# Fitting a nanobody to an Arthrobacter acetyltransferase

A phenylalanine projects from a loop of the target, a GCN5-related N-acetyltransferase from Arthrobacter. Around it lie strands bearing tryptophan, leucine and histidines, and a helix bearing arginine. What should a nanobody (VHH) offer such a surface?

Target sequence: MHVIHNNFGASQFDAYIDGAVAGSLHYQMQGDQLWLLHTAVDETQRGQGLGTGLIRKALADAHRRRLEVLPFCHEVRKHIFAHPVYFNLVPAADRESFRKPVEGQLPVWPSDQRELAEAGPR

Starting nanobody: QVQLQESGGGLVQAGGSLRLSCKASGITFSSYYMTWYRQAPGKERELVALISPEGYTYTVDSVKGRFTISRDNVQNTVYLEMNNLKPEDTAVYYCNARDFSTKRNYWGQGTQVTVSS

Predicted complex (target, then binder):
């Protein structure tokens, strides 16, 4: 069970484990639009639902505040595709551009550190 | 040393076209959000268009359908293709590069676009 707070000063939602930030969802406000840009979860805390929790909190917050959502973040798009009712938060004019499959020709999100394992031994 | 260098600005008549370029060096370009901003005299700097590392784009309503942002990760360059230019598009255009995972944020020095009627 994670505590998630909107850190307005840093424009991100923060997920806490044991009083320390263990994951964040970075955003930007543009008028009445919440641009969901990047989800980062501490590698040592993977598998605890932090990413999903951050995304659900951000979408619930946008719904409550009547904000439109632009899901630039790969993980947010995956969540919205799995739960299409959230597409109602995406402005109609932008829905088609964000509908494209995340597994297509698009690059992997640069913060994924798993690919660094091939940097060789110590 | 990190550098963002805009080019392609100039004087153009209304209805004309320009293509701005912003070449980046000293960063891992493919991991950056690239954004074009503009600032007209006496006004605040405003966002014009954004492209994510994955290639998703957004343009503000005032230029939607006229401006297109794109990127070339081999040439480390972001572009702004501006069509059907209007006098109200006159501004200094700035390139911005931002990487949220490393919290780095860089700005170019700007390129002037002047649209005459």
């Amino acid at each position: 069970m994670h505590v998630i707070h909107n850190n307005f000063g840093a424009s991100q939602f923060d997920a806490y484990i044991d009083g320390a930030v263990a994951g964040s969802l970075h955003y930007q406000m543009q008028g009445d639009q919440l641009w969901l840009l990047h989800t980062a979860v501490d590698e040592t805390q993977r598998g605890q639902g932090l990413g999903t929790g951050l995304i659900r909190k951000a979408l619930a917050d946008a719904h409550r505040r009547r904000l439109e959502v632009l899901p630039f973040c790969h993980e947010v798009r995956k969540h919205i595709f799995a739960h299409p009712v959230y597409f109602n938060l995406v402005p109609a004019a932008d829905r088609e551009s964000f509908r494209k499959p995340v597994e297509g020709q698009l690059p992997v999100w640069p913060s994924d550190q798993r690919e660094l394992a091939e940097a060789g031994p110590r | 040393q990190v550098q963002l260098q805009e080019s392609g600005g100039g004087l153009v008549q209304a209805g004309g076209s320009l293509r701005l370029s912003c070449k980046a060096s000293g960063i891992t370009f493919s991991s950056y959000y690239m954004t074009w901003y503009r600032q007209a005299p006496g006004k605040e700097r405003e966002l014009v268009a954004l492209i994510s590392p994955e290639g998703y784009t957004y343009t503000v309503d005032s230029v939607k359908g006229r401006f297109t942002i794109s990127r070339d990760n081999v040439q480390n360059t972001v572009y702004l293709e501006m069509n059907n230019l209007k006098p109200e598009d006159t501004a200094v255009y700035y390139c911005n590069a931002r990487d949220f995972s490393t919290k780095r944020n860089y700005w170019g020095q700007g390129t002037q676009v002047t649209v005459s009627s």

Every structure here is computed rather than measured, and each outcome reflects how a prediction rates the interface. Numbering runs sequentially along each chain, without an antibody scheme.

At the start, the binder's Y33, L50, Y56 and Y58 surround that phenylalanine, target F72. Binder E54 pairs with target R77, and binder F100 rests on target H26, L37 and H38. Each step makes substitutions in the incumbent, the best design so far.

## Step 1

What does S31N/Y33A do in CDR1?

Result: Predicted affinity decreases sharply, and no reliable pose emerges. Binder S31 has no lasting contact, whereas Y33 hydrogen-bonds to the backbone of target L37 and lies against L37 and F72. Alanine can neither form that side-chain bond nor fill the space, making it the likelier cause.

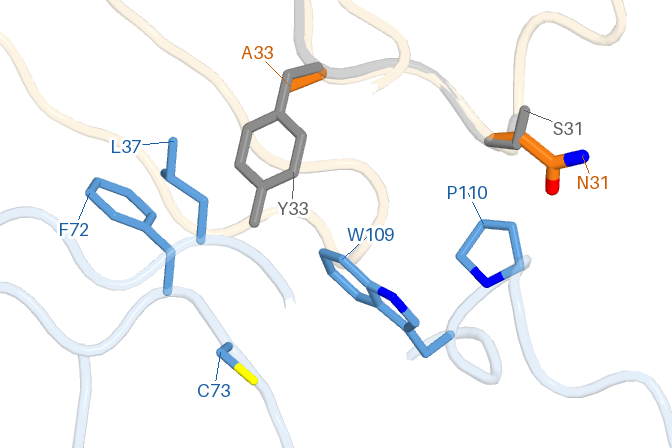
S31N/Y33A is laid onto the earlier pose near target L37 and F72, with old side chains gray, new ones orange and target residues blue. Throughout, dashed lines are the polar contacts of just the one model drawn; the text goes by what most predictions agree on, which may be fewer bonds.

## Step 2

How does P53F/E54I/S101L fare across CDR2 and CDR3?

Result: The calculation strongly disfavors it and cannot place the binder confidently. In the incumbent, P53 and E54 lean on target W109, while S101 grazes target H38. Isoleucine cannot keep the salt bridge to target R77, a plausible cost, though the other substitutions may contribute.

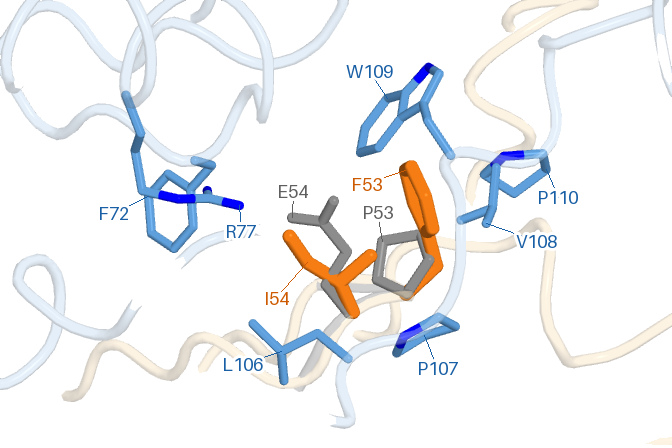
P53F/E54I is overlaid on the earlier pose beside target R77 and W109.

## Step 3

What happens with E54D/S101L?

Result: Predicted binding is essentially unchanged, so the incumbent stays. The shorter acid still pairs with target R77 but leaves W109, and binder L101 brushes target H26, H38 and A40. The pose shifts, separating binder L50 from target W35 and breaking the hydrogen bond from binder Y58 to target Q33.

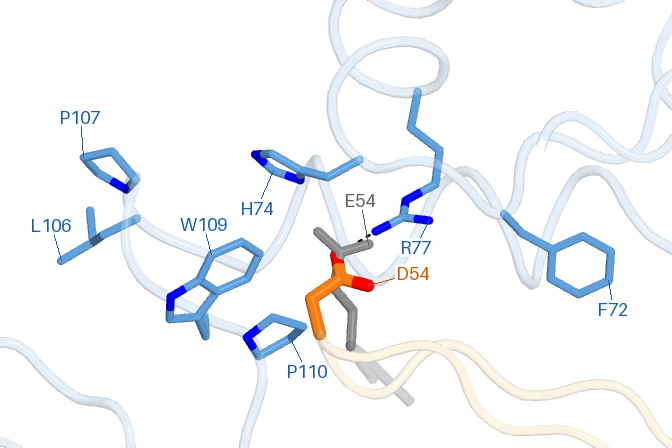
E54D is shown with target R77 and W109.

## Step 4

And with E54D/S101A?

Result: The modelled interaction gets much stronger, and both substitutions carry forward. Binder D54 keeps the bridge to target R77, and A101 only skims target H38. This variant differs from step 3 solely at position 101, so alanine suits it better than leucine, perhaps because bulk there displaces the binder. The contacts do not explain the size of the gain.

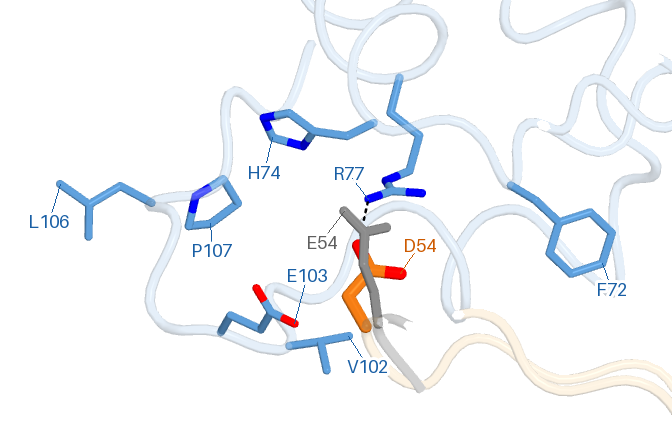
E54D appears among target F72, H74 and R77.

## Step 5

How does CDR2 respond to P53K/G55L?

Result: Predicted binding is far weaker, with no dependable pose. Binder P53 has no persistent contact in the incumbent, and G55 merely grazes target V102, so lost contacts explain little. Proline and glycine may help shape the loop, or the larger replacements may fit poorly.

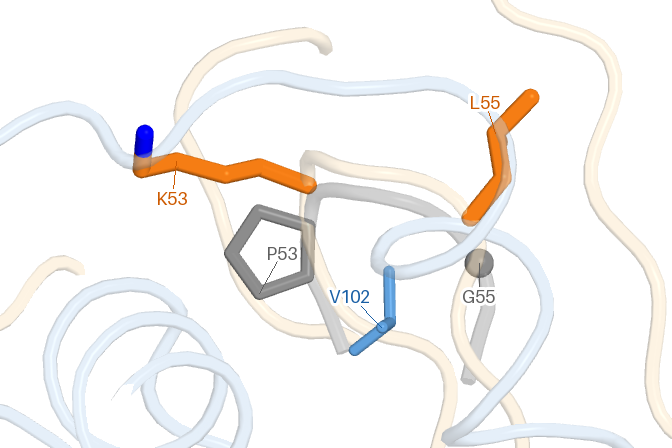
P53K/G55L is shown with target V102.

## Step 6

What follows from D54S/Y58F?

Result: Predicted affinity falls steeply, and the placement becomes uncertain. Phenylalanine retains the ring that binder Y58 sets against target W35, L70 and F72. Serine lacks the charge that pairs with target R77, so suspicion falls mainly on D54S.

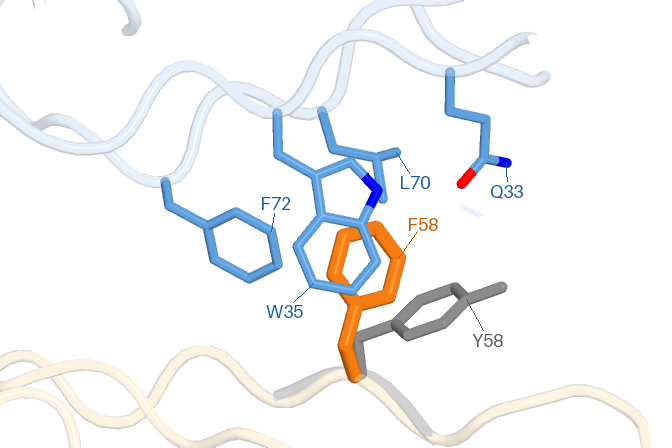
Y58F is superimposed on the earlier pose near target W35, L70 and F72.

## Step 7

What does L50R/Y56M/Y58L make of CDR2?

Result: The modelled interaction gets much weaker. The pose moves, although binder R50 and L58 keep their predecessors' packing and R50 adds a hydrogen bond to target Q28. Binder M56 retains target R77 and F98 but loses F72 and the tyrosine's bond to the K100 backbone. That loss may matter, as may placing a charge in a hydrophobic patch.

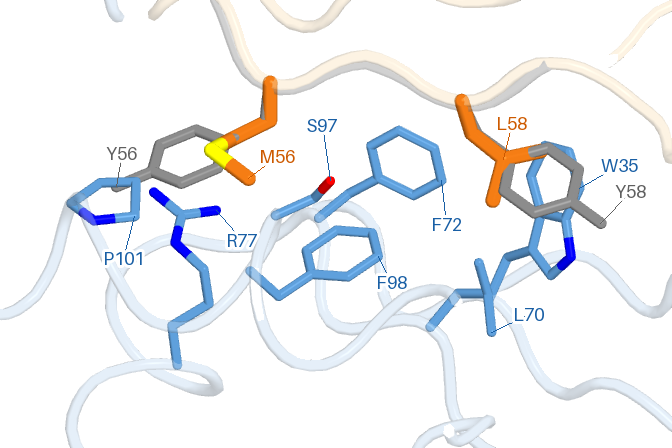
Y56M/Y58L is shown near target W35, F72 and F98, with the old binder laid onto the new pose.

## Step 8

Where does Y33K/Y56I lead?

Result: It is heavily disfavored by the calculation, which finds no convincing pose. Both binder tyrosines contact target F72 and hydrogen-bond to the target backbone. Lysine brings charge to the nonpolar surface at target L37, and isoleucine has a shorter reach than tyrosine. Either could be responsible.

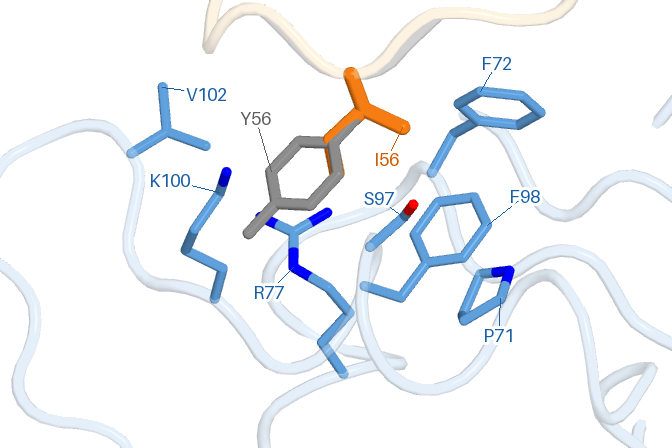
Y56I is laid onto the earlier pose among target F72, R77 and F98.

## Step 9

What about Y56L/Y58N?

Result: Predicted affinity increases, and this becomes the incumbent. Binder L56 nestles against target F72, R77, F98 and K100. N58 leaves target F72 but keeps W35 and L70 and hydrogen-bonds to D94. Binder L47 also gains target Q30, and the binder's D54 backbone bonds to target K100. Smaller side chains may let CDR2 settle better, though neither substitution can be credited alone.

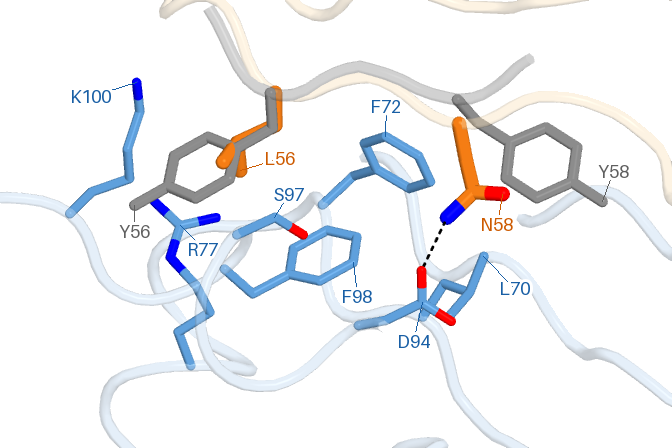
Y56L/Y58N is shown with target L70, F72, D94 and F98.

## Step 10

How does T28I/G55Q/N58G compare?

Result: Predicted binding is stronger, and all three substitutions are kept. Binder I28 and Q55 make no lasting contact. G58 gives up the bond to target D94 and only brushes W35 and F72. Binder L56 leaves target R77, but binder L50 reaches target L37 and framework V60 reaches target Q30. Removing a side chain may allow a closer approach to the strands.

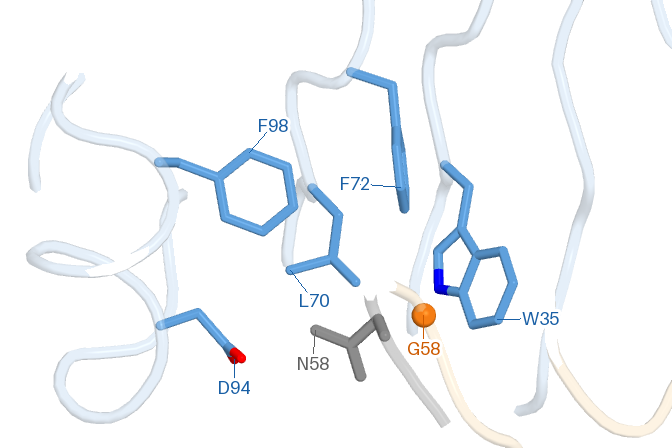
N58G is shown near target W35, F72 and D94.

## Step 11

What does Y33L/L56W/F100Q bring?

Result: The modelled interaction weakens greatly. In a shifted pose, binder L33 loses the bond to the target L37 backbone, and binder Q100 abandons the H26, L37 and H38 patch on the target. Binder W56 reaches target P71 and R77, and binder R98 bonds to target H38. These gains apparently cannot replace the aromatic contacts at 33 and 100.

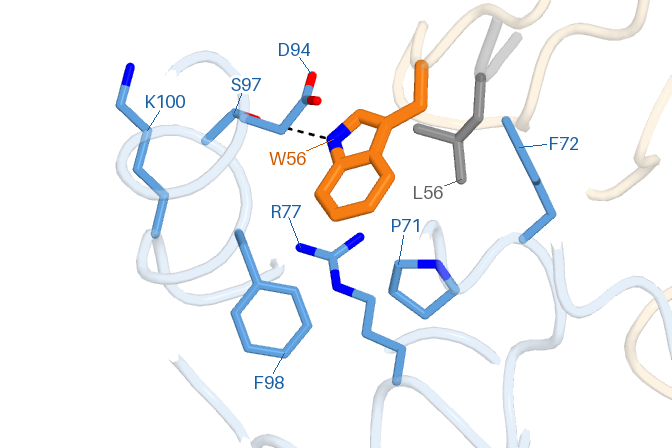
L56W is shown among target P71, F72, R77 and F98.

## Step 12

What of Y33L/L56F?

Result: Predicted affinity decreases. Binder F56 adds contacts with target R77 and S97, but L33 keeps only its packing against target L37. As the pose shifts, binder L50 loses target L37, and the D54 backbone loses its bond to target K100. The missing tyrosine is a likely cause, though bulk at 56 may contribute.

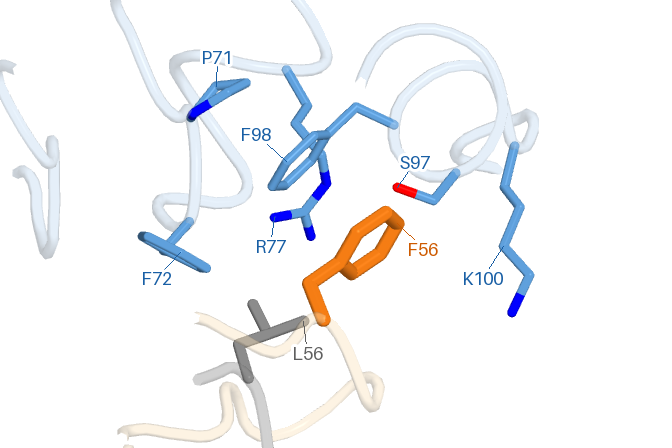
L56F appears beside target F72, R77, S97 and F98.

## Step 13

How does D54E/T59L alter the picture?

Result: The modelled interaction holds about level, and the incumbent remains. Binder E54 keeps the bridge to target R77 but loses the backbone bond to K100. Binder L59, like threonine, just grazes target W35, while framework Y37 gains a bond to target Q28. Either acid seems able to serve at 54.

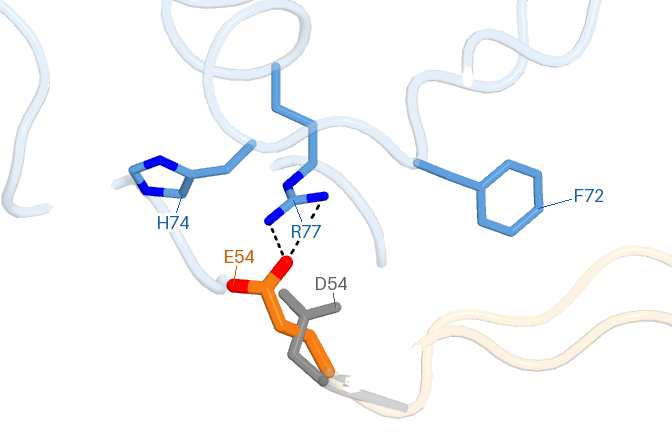
D54E is shown with target F72, H74 and R77.

## Step 14

What is the effect of L50E/D54G?

Result: Predicted binding is much weaker, and no trustworthy pose is found. Glutamate puts a charge where binder L50 meets the nonpolar target L37 and F72, while glycine removes the acid facing target R77. Both are plausible liabilities, and this step cannot separate them.

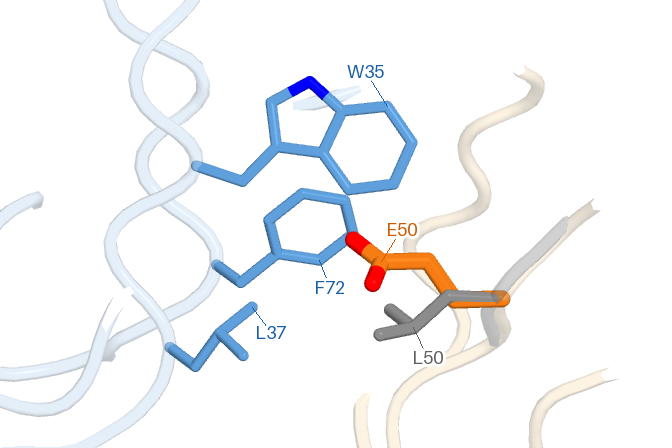
L50E is overlaid on the earlier pose near target W35, L37 and F72.

## Step 15

How does CDR3 take R98Y/F100L?

Result: The calculation disfavors it by a wide margin. Binder R98 only skims target H26, and its replacement lies against target H38. Binder L100 keeps H38 but loses target H26 and L37. The pose shifts, with binder Y33 now bonding to the target F72 backbone. A flat ring at 100 probably spans this patch better.

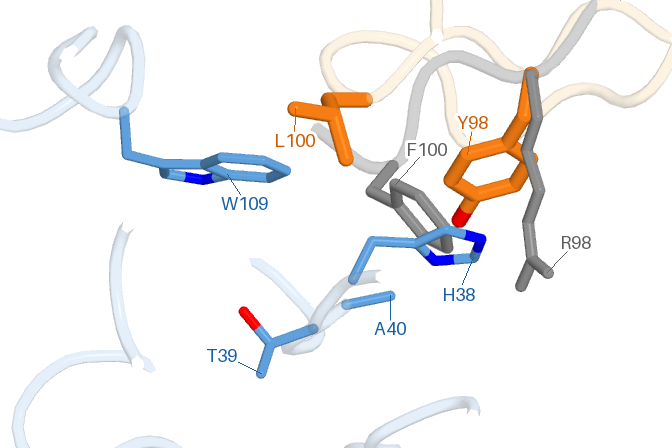
R98Y/F100L is shown near target H38, with the old binder laid onto the new pose.

## Step 16

What comes of Y33L/T59I?

Result: The modelled interaction gets weaker. Binder I59 grazes target W35 as before, while L33 loses target F72 and the bond to the L37 backbone. Binder L50 and V60 also lose target L37 and Q30, respectively. Since position 59 accepts leucine in step 13, Y33L is the likelier cause.

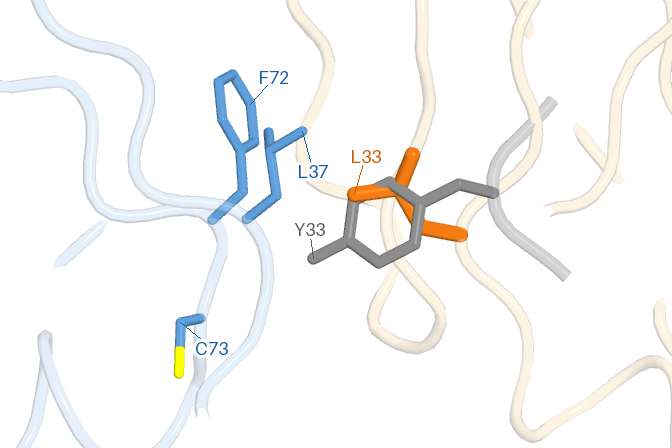
Y33L is shown with target L37, F72 and C73.

## Step 17

What does Y33F/D54E/L56T yield?

Result: Predicted affinity drops substantially. Lacking the hydroxyl, binder F33 makes no bond to the target L37 backbone, and it also leaves F72. Binder E54 loses the bridge to target R77, which it holds in step 13, and T56 keeps target F72 and F98 but loses K100. The cost may be shared among all three.

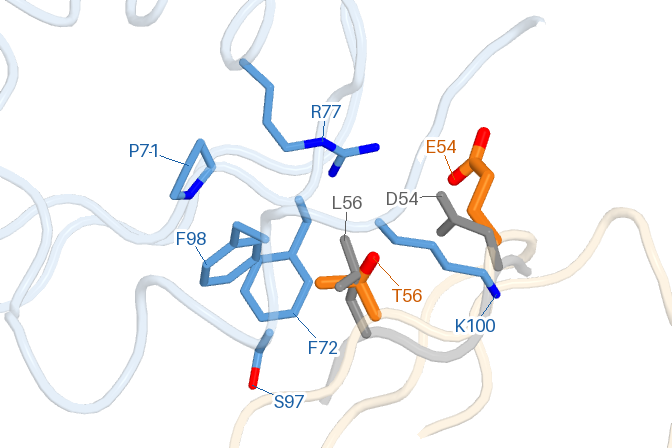
D54E/L56T is shown among target F72, R77, F98 and K100.

## What this target wants

The best design comes from step 10 and carries T28I/E54D/G55Q/Y56L/Y58G/S101A. Its modelled interface is confident, and its predicted binding is far stronger than the start's.

Final nanobody: QVQLQESGGGLVQAGGSLRLSCKASGIIFSSYYMTWYRQAPGKERELVALISPDQLTGTVDSVKGRFTISRDNVQNTVYLEMNNLKPEDTAVYYCNARDFATKRNYWGQGTQVTVSS

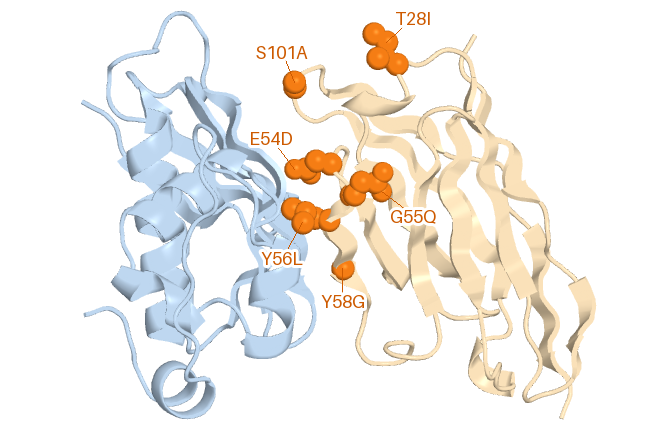
The final complex shows the target in pale blue, the binder in pale orange and side chains that differ from the start as orange spheres.

The predictions favor tyrosine at binder 33, with its ring against target L37 and F72 and a hydrogen bond to the L37 backbone. They favor an acid at 54 facing target R77, and phenylalanine at 100 across target H26, L37 and H38. Leucines at 50 and 56 complete the nonpolar cover around target F72, while framework L47 and V60 meet the strands near target Q30. Position 58 needs no side chain, and 101 does better with alanine than leucine.

The predictions argue against replacing binder Y33 or F100, neutralizing 54, charging 50 or putting large side chains at 53. Because substitutions are tested in groups, these warnings are inferences, best supported at 33 and 54.